Mutating a nanobody against a Treponema CYTH domain

The target was a CYTH domain-containing protein from Treponema, possibly a single domain of it: MTEIEIKARVKDRAGLEERLNEIATFTMQVFRDDTYYGLTKETRCKLRVRRETLLTGGGEEKKTLLTYKRKEMRTLPDGSSSEVNDEKETAIQDADVLEAFLKDSGFLVTLKKHKDVKDWELCVKKESFPKEAEIGQDLTATFELCNVPPLGDFLEIEILSPVDNPCAIEAIQKKLHELLALVGIGEDQIENRYYSELLRAYGNQFA

The starting nanobody, numbered sequentially along its chain rather than by an antibody scheme: EVQLVESGGGLVQAGGSLRLSCVASGIDLSKNIMAWYRQPPGNERDWVATIFKTLIVYADSVKGRFTVSRDNAKNTLYLQMNSLEPEDTATYYCWDFLYNIWGQGTLVTVSS

Modelled complex:
């Protein structure tokens, strides 16, 4: 499955939430508290401790995830270099012990991020895509309404595609822009930078 | 077969009003996400408004001047355009999200 997504800034969160409740089906809300660690302040984030609280119909489910990224540079047959990202993730029971060890071992906090996420889903009929895209099944558009302090509110829309030919990718990208417009989000609100880039640019107080 | 047919376009003076109609066949407008779009001469299509059940959302550029309504008995979508400005000059389309069907469009020209 190929993930195709778009992100936009939100001016009127309450109004957008009302519109999403009407056009789509609410599925979940999750709170994420991420702490990123590295051996130097200039090191790109390579280790993340994520504390997640999933709100369910009957209560809360909490879990803690350790995510490790390892970058490998490989020499291609033509002599050029290519970056390969190796990402591993596991659940852990007590991040406080791990974080104490990391800090005592000289790891520095390089970024903190909080994300409050609400998700909605909407069916996208296969008939709404051009035949050349070869999309043979209905797809799901997932709307994620996010608050990311101090940056504010964002809407992310993603579609997972079973096919990755260029025509399918283009058709799905066009669908994502249509979905933004349908909920009243203008093209000028699109944000192409990652949250980590925005957070680092906004506040240099981490690390 | 799903069809959307727009009508009601024409020439109007700035400050005037027009009402556009979109007659649908093959789909039930009361159950589907519908939108009005417009295409100014030489430009891409711009979103104008969305309607779904009781929800109506307008682009900032038309808010307070344009009103969307629906007649479920006639399966017809309307766009009431008031206080028209020359920048409202465009071909206006109705659009169905579920099947991605467009009408043929109706031209609105607003003279100064």
């Amino acid at each position: 499955m190929t993930e195709i997504e778009i992100k936009a800034r939100v001016k009127d969160r309450a109004g957008l939430e009302e519109r999403l409740n009407e056009i789509a089906t609410f599925t979940m809300q999750v709170f994420r508290d991420d702490t990123y660690y590295g051996l130097t302040k200039e090191t790109r984030c390579k280790l993340r401790v994520r504390r997640e609280t999933l709100l369910t119909g009957g209560g809360e489910e909490k879990k803690t995830l350790l995510t490790y990224k390892r970058k490998e540079m490989r020499t291609l047959p033509d002599g050029s270099s290519s970056e390969v990202n190796d990402e591993k993730e596991t659940a852990i029971q007590d991040a406080d012990v791990l974080e104490a060890f990391l800090k005592d071992s000289g790891f520095l906090v390089t970024l903190k991020k909080h994300k409050d996420v609400k998700d909605w889903e909407l069916c996208v009929k296969k008939e709404s895509f051009p035949k050349e895209a070869e999309i043979g099944q209905d797809l799901t558009a997932t709307f994620e309404l996010c608050n990311v302090p101090p940056l504010g509110d964002f809407l992310e829309i993603e579609i997972l595609s079973p096919v990755d030919n260029p025509c399918a990718i283009e058709a799905i990208q066009k669908k994502l822009h249509e979905l933004l417009a349908l909920v009243g989000i203008g093209e000028d609100q699109i944000e192409n930078r990652y949250y980590s880039e925005l957070l680092r640019a906004y506040g240099n107080q981490f690390a | 077969e799903v069809q959307l047919v727009e009508s009601g376009g024409g020439l109007v003076q700035a400050g005037g009003s027009l009402r556009l109609s979109c007659v649908a066949s093959g789909i039930d407008l009361s159950k589907n996400i519908m939108a009005w779009y417009r295409q100014p001469p030489g430009n891409e299509r711009d979103w104008v408004a969305t309607i779904f059940k009781t929800l109506i959302v307008y682009a900032d550029s038309v808010k307070g001047r344009f009103t969307v309504s629906r007649d479920n008995a006639k399966n017809t979508l309307y766009l009431q355009m008031n206080s028209l400005e020359p920048e409202d000059t465009a071909t206006y389309y109705c659009w169905d999200f579920l099947y991605n069907i467009w009408g043929q469009g109706t031209l609105v020209t607003v003279s100064s």

Nobody measured binding here; every structure and outcome came from computational prediction.

We began in the nanobody's CDR2 loop with two mutations, F52V and L55W. Both of the original residues lay against one target helix, F52 on E22 and I23, and L55 on R19 and E22. The double mutant was predicted to bind far more weakly than the starting design, which remained the parent, meaning the best design so far. It could not be placed on the target with any confidence. Valine may have been too short to replace the ring, or tryptophan too bulky for its spot, and this round could not separate the two.

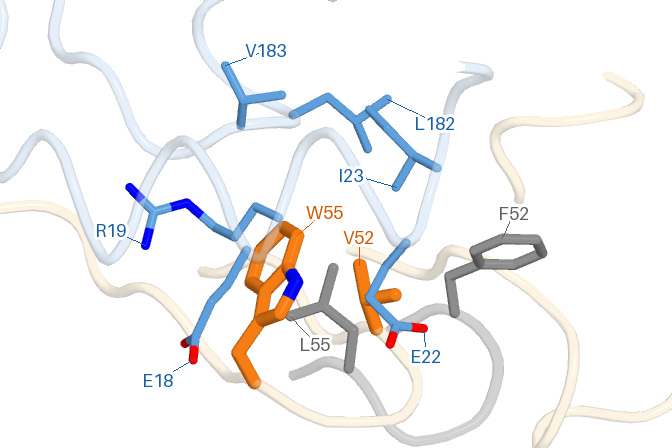
F52V and L55W near target residues E18, R19, E22, I23, L182 and V183, with old side chains in gray, new ones in orange and the target's residues in blue. Throughout, dashed lines are the polar contacts of just the one model drawn; the discussion ignores those that don't recur across predictions.

Next came F97G, in CDR3. The phenylalanine rested on a hydrophobic patch formed by the target's L122, from a strand, and L179 and L182, from a second helix. The variant underperformed in silico by a wide margin, gave no reliable pose and was dropped. Glycine leaves no side chain to cover those leucines and also loosens the backbone, so the loop probably lost an anchor.

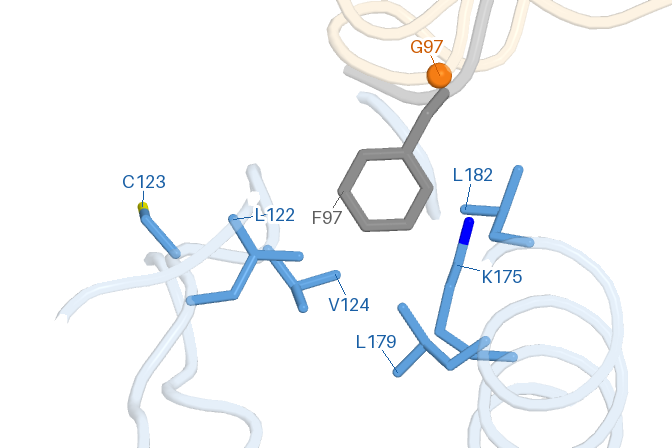
F97G, laid onto the parent's pose, with target residues L122, C123, V124, K175, L179 and L182.

With F52N, a small amide took the place of the ring that touched the target's E22 and I23. Predicted binding was much weaker, and we kept the parent. No convincing complex emerged. A likely explanation is that I23 and the carbon portion of E22 offer a greasy surface, where an amide would give up its water and get little in return.

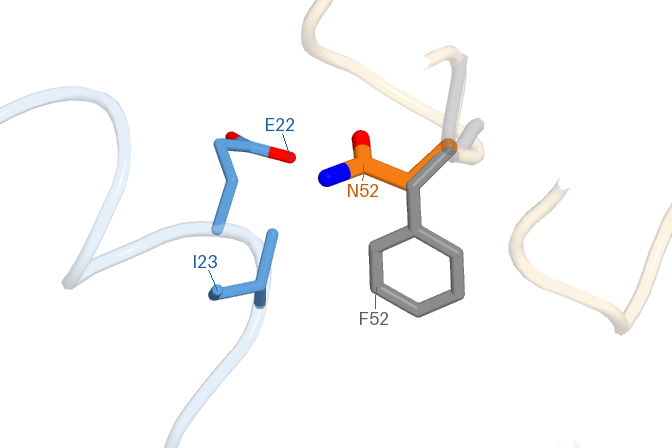
F52N, laid onto the parent's pose, beside target residues E22 and I23.

The following round paired L98Y with Y99L in CDR3, where L98 lay against the target's K125 and Y99 against E127. This variant underperformed in silico and was set aside. The new Y98 still packed on K125, but L99 only grazed E127 and S128. That points toward position 99, where a leucine may cover less surface than a flat ring, although neither mutation was tested alone.

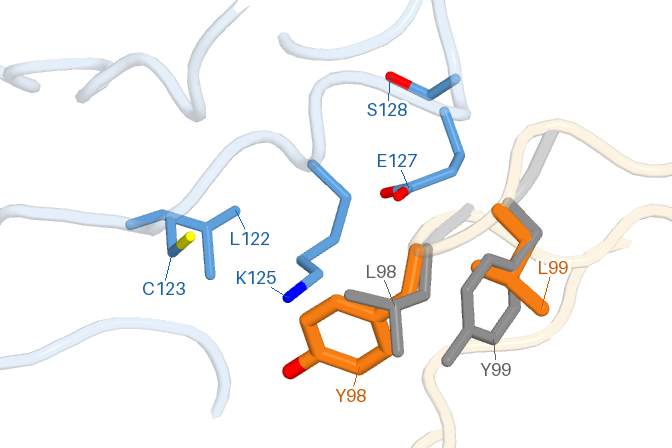
L98Y and Y99L with target residues L122, C123, K125, E127 and S128.

Back in CDR2, T54V exchanged a hydroxyl for a methyl group on a residue that just brushed the target's E22. The prediction was essentially unchanged, and the parent stayed. V54 made no consistent contact with the target. In this pose the position apparently sat at the rim of the interface, where a swap between similar shapes mattered little.

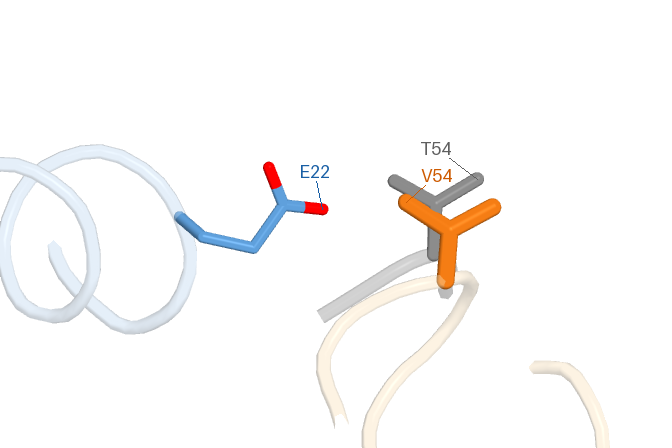
T54V next to target residue E22.

Then F52T put a short, branched alcohol where the phenylalanine met the target's E22 and I23. It underperformed heavily in silico and went no further. Once again there was no trustworthy pose. Together with the asparagine result, this suggested that a small polar side chain could not supply the reach and hydrophobic surface needed against this helix.

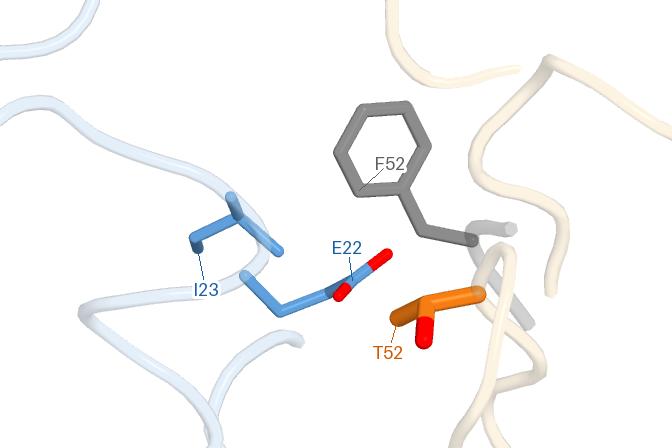
F52T with target residues E22 and I23.

Another round combined W95F and L98Y. In the parent's CDR3, W95 packed against the target's E178 and L182, and L98 against K125. The pair was predicted to bind far more weakly and was discarded. With no dependable complex to inspect, we could only speculate. Y98 had been compatible with a docked pose earlier, which casts some suspicion on F95, a smaller ring with no polar group to offer E178, but the blame could be shared.

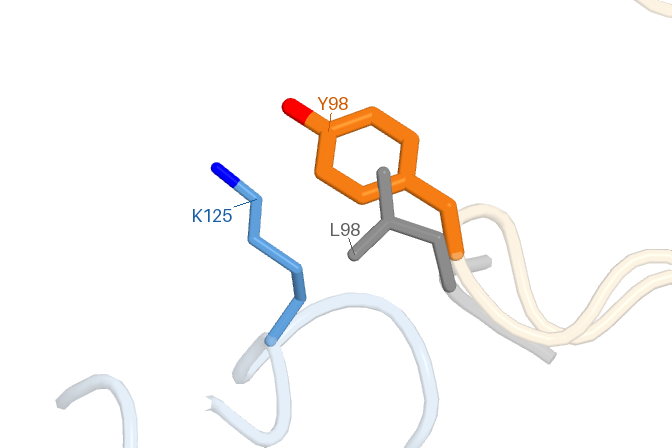
The L98Y mutation of this pair, laid onto the parent's pose, beside target residue K125.

F97I and Y99Q together replaced the CDR3 ring on the target's L122, L179 and L182 and the ring on E127. In silico, the variant greatly underperformed the parent, which we retained. Its position on the target was unresolved. Isoleucine is hydrophobic but may not fill the space that phenylalanine did, and glutamine lacks the broad face of tyrosine. Either loss might have been enough.

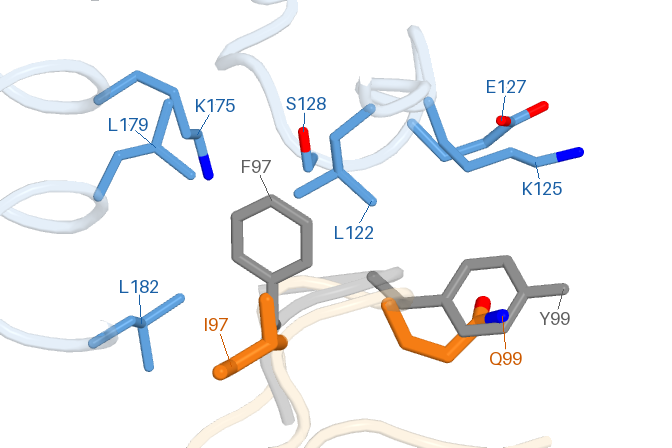
F97I and Y99Q, laid onto the parent's pose, with target residues L122, K125, E127, S128, K175, L179 and L182.

We turned to T50W in CDR2. The threonine packed against the target's L182 and formed a hydrogen bond to its backbone. The mutant was predicted to bind much more weakly and was not carried forward. It yielded no credible pose. Tryptophan removed the hydroxyl and brought a large double ring to a close contact, so a lost hydrogen bond and crowding were both plausible causes.

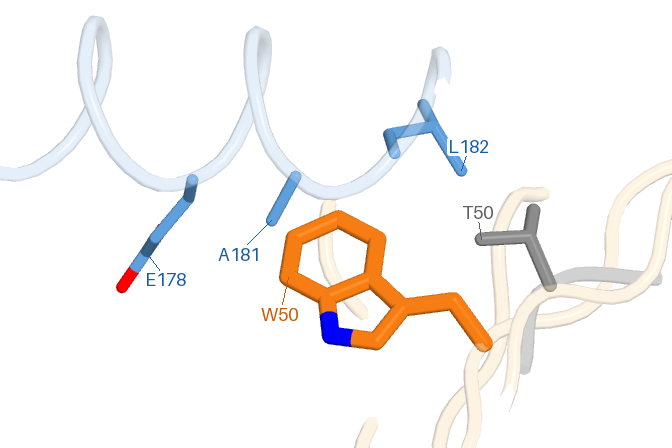
T50W near target residues E178, A181 and L182.

F52L placed an aliphatic side chain where the aromatic ring had touched the target's E22 and I23. This variant outperformed the starting design in silico and became the new parent. L52 packed on R19 and E22, and its neighbours rearranged: the nanobody's I33, in CDR1, reached the target's I23, while the backbones of K53 and T54 formed hydrogen bonds to E22. Leucine is greasier than asparagine or threonine, longer than valine and less bulky than phenylalanine. It may therefore have preserved the hydrophobic contact while letting the loop settle closer to the helix.

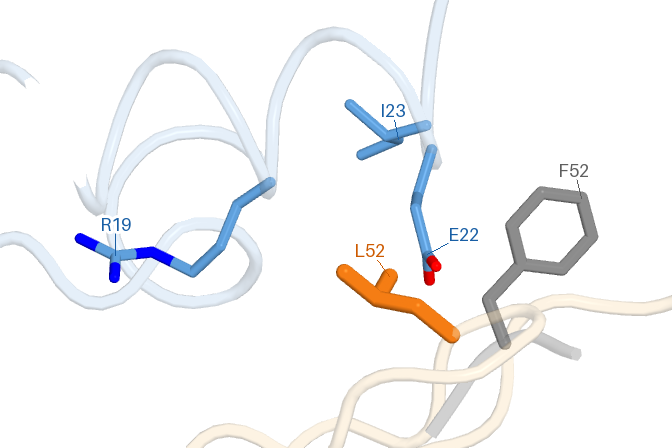
F52L with target residues R19, E22 and I23.

On this new parent we tried L55Q with L98V. L55 lay across the target's E18, R19 and E22, with a backbone hydrogen bond to E22, and L98 still rested on K125. The variant performed about as well as the parent in silico, and neither mutation was adopted. Q55 only skimmed those helix residues, V98 kept the contact with K125, and the nanobody's V57 picked up the target's G184. Both positions may be fairly tolerant, or gains and losses may have cancelled.

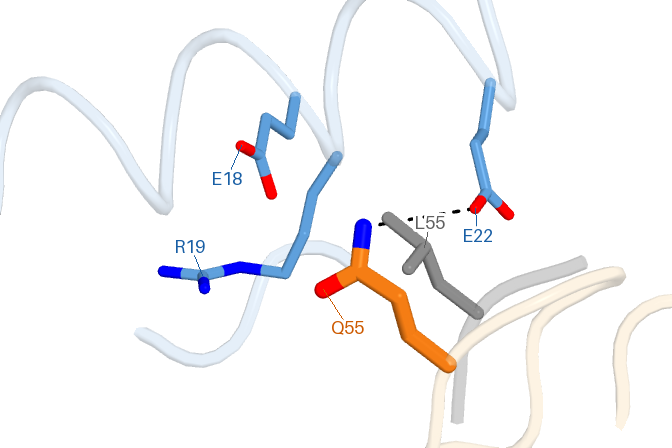
The L55Q mutation of this pair with target residues E18, R19 and E22.

V57T introduced a hydroxyl into the CDR2 valine that packed on the target's R19. Predicted binding fell sharply, so the F52L design remained the parent. T57 had no lasting contact with the target, and the pose shifted. The nanobody's framework residue W47 came away from A181 and G184, and T50 stopped packing on L182. New contacts, L52 with I23, K53 with E22 and Y99 with K125, evidently did not compensate. Valine may suit the carbon stretch of R19 better, though the contacts do not fully explain so large an effect from so small a change.

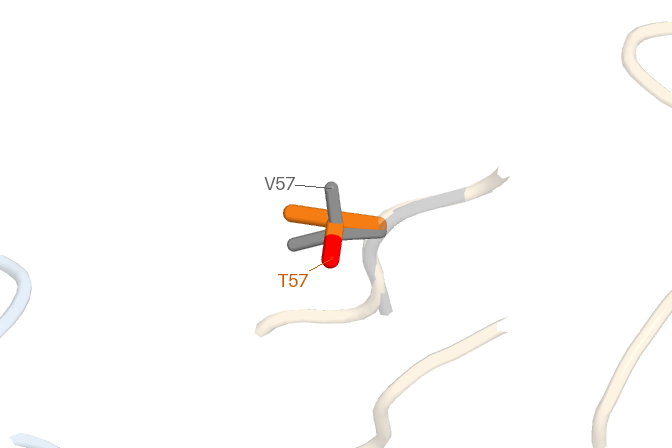
V57T, with the parent laid onto the variant's pose and no target residue near enough to be drawn.

The next pair was T54R and L98D. By now T54 hydrogen-bonded to the target's E22 through both backbone and side chain, while L98 packed on K125. The double mutant was predicted to bind more tightly and took over as parent. R54 kept the backbone bond and packed against E22, and D98 stayed against K125. Elsewhere, the nanobody's W47 gained contact with L182 and L52 with I23, while L55 lost its backbone bond to E22. Each mutation put a charge beside an opposite one, which may have helped, but no salt bridge appeared, and we could not credit either mutation separately.

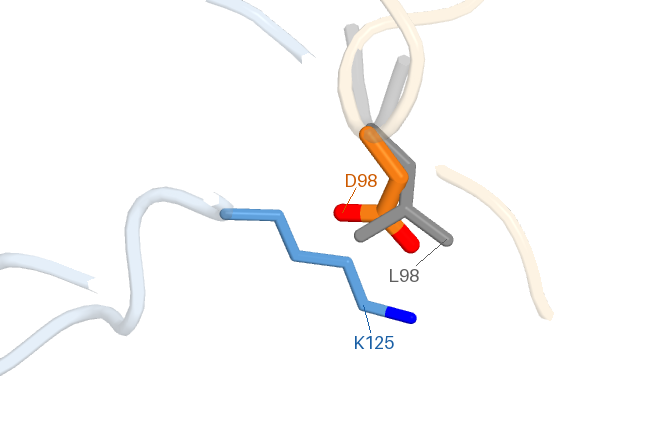
The L98D mutation of this pair beside target residue K125.

W95Y then changed the CDR3 tryptophan that lay on the target's E178 and L182. It outperformed the parent in silico and was carried forward. Y95 still packed on E178 and now formed hydrogen bonds to both K175 and E178. Nearby, the nanobody's F97 moved from L122 to V124 and gained a backbone hydrogen bond to S128, while I33 took up L122. R54 no longer packed on E22, nor D98 on K125. The tyrosine hydroxyl, able to donate and accept hydrogen bonds, seemed well matched to a lysine and a glutamate. Phenylalanine lacks that group, which fits the earlier W95F result, although that variant had a different parent and a second mutation.

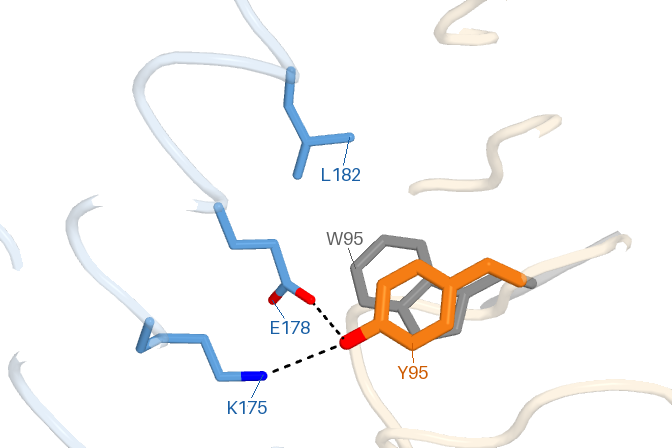
W95Y with target residues K175, E178 and L182.

Y99R offered a positive charge in place of the tyrosine resting on the target's E127. The mutant was predicted to bind far more weakly, and the parent stood. No pose could be assigned with confidence. An opposite charge nearby was apparently no substitute for the ring. Variants carrying leucine or glutamine here had also fared poorly, but this one isolated the position, suggesting that tyrosine's packing or its support of the loop mattered.

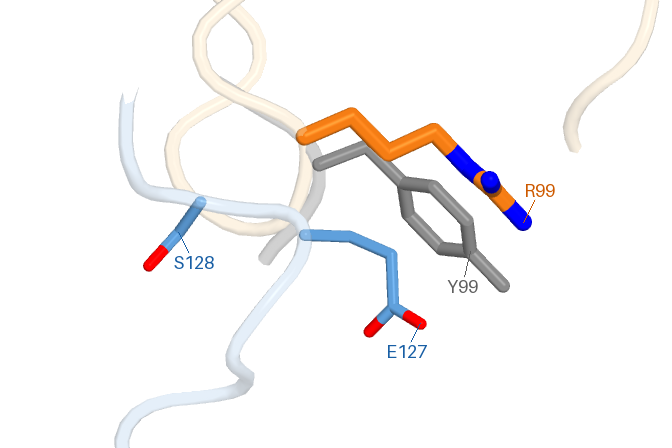
Y99R near target residues E127 and S128.

L52R put a long, charged side chain where leucine packed on the target's E22 and I23. It underperformed badly in silico and was rejected. R52 did form a hydrogen bond to the backbone of I23, and the nanobody's I33 gained contact with L182. However, W47 lost its packing on L182, T50 its hydrogen bond to that residue's backbone, and K53 its backbone bond to E22. The arginine probably disturbed the seating of CDR2, consistent with this site favoring a hydrophobic residue of moderate size.

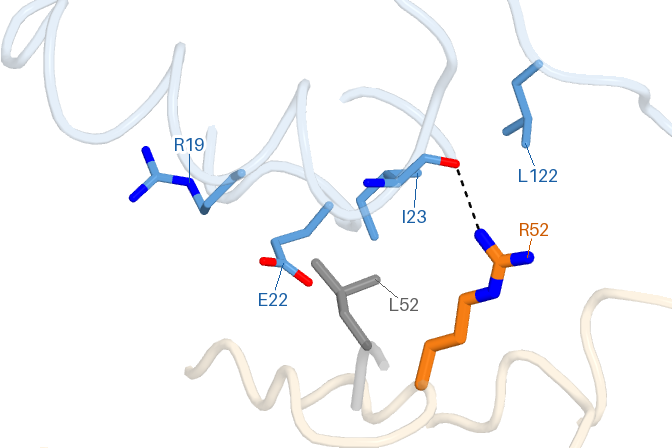
L52R with target residues R19, E22, I23 and L122.

The best design overall carried F52L, T54R, W95Y and L98D. It had a confidently modelled interface and was predicted to bind far more tightly than the starting nanobody.

Its sequence was: EVQLVESGGGLVQAGGSLRLSCVASGIDLSKNIMAWYRQPPGNERDWVATILKRLIVYADSVKGRFTVSRDNAKNTLYLQMNSLEPEDTATYYCYDFDYNIWGQGTLVTVSS

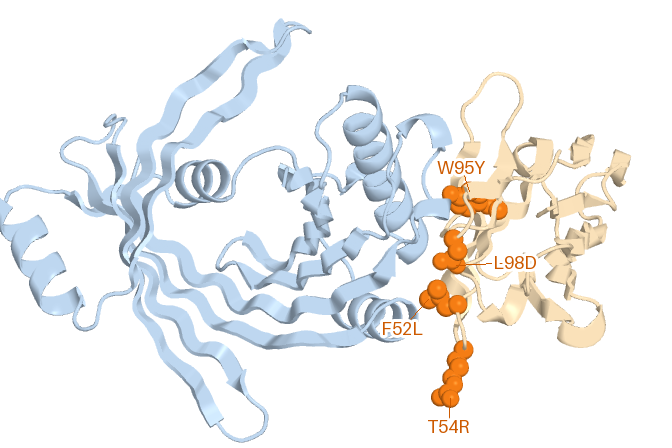
The whole final complex, with the target in pale blue, the nanobody in pale orange and side chains that differ from the start as orange spheres.

So what does this target want from a binder? The predictions favored hydrophobic packing on two helices and the neighbouring strand, edged with hydrogen bonds. Against the helix bearing the target's R19, E22 and I23, they favored leucine at nanobody position 52 and valine at 57, with the backbone of 53 and 54 bonded to E22. Around the target's L182, they favored the small hydroxyl-bearing T50, with W47 alongside, and a phenylalanine at 97 reaching V124, L179 and L182. I33 covered I23 and L122, though it and W47 were never varied. Tyrosine was preferred at 95, bonding to K175 and E178, and at 99, resting on E127.

Positions 54, 55 and 98 looked more forgiving, and arginine at 54 with aspartate at 98 was favored as a pair. The predictions argued against small polar residues or arginine at 52, threonine at 57, tryptophan at 50, and giving up the rings at 97 or 99. A nearby opposite charge on the target did not, in these models, justify sacrificing a well-packed side chain at 52 or 99.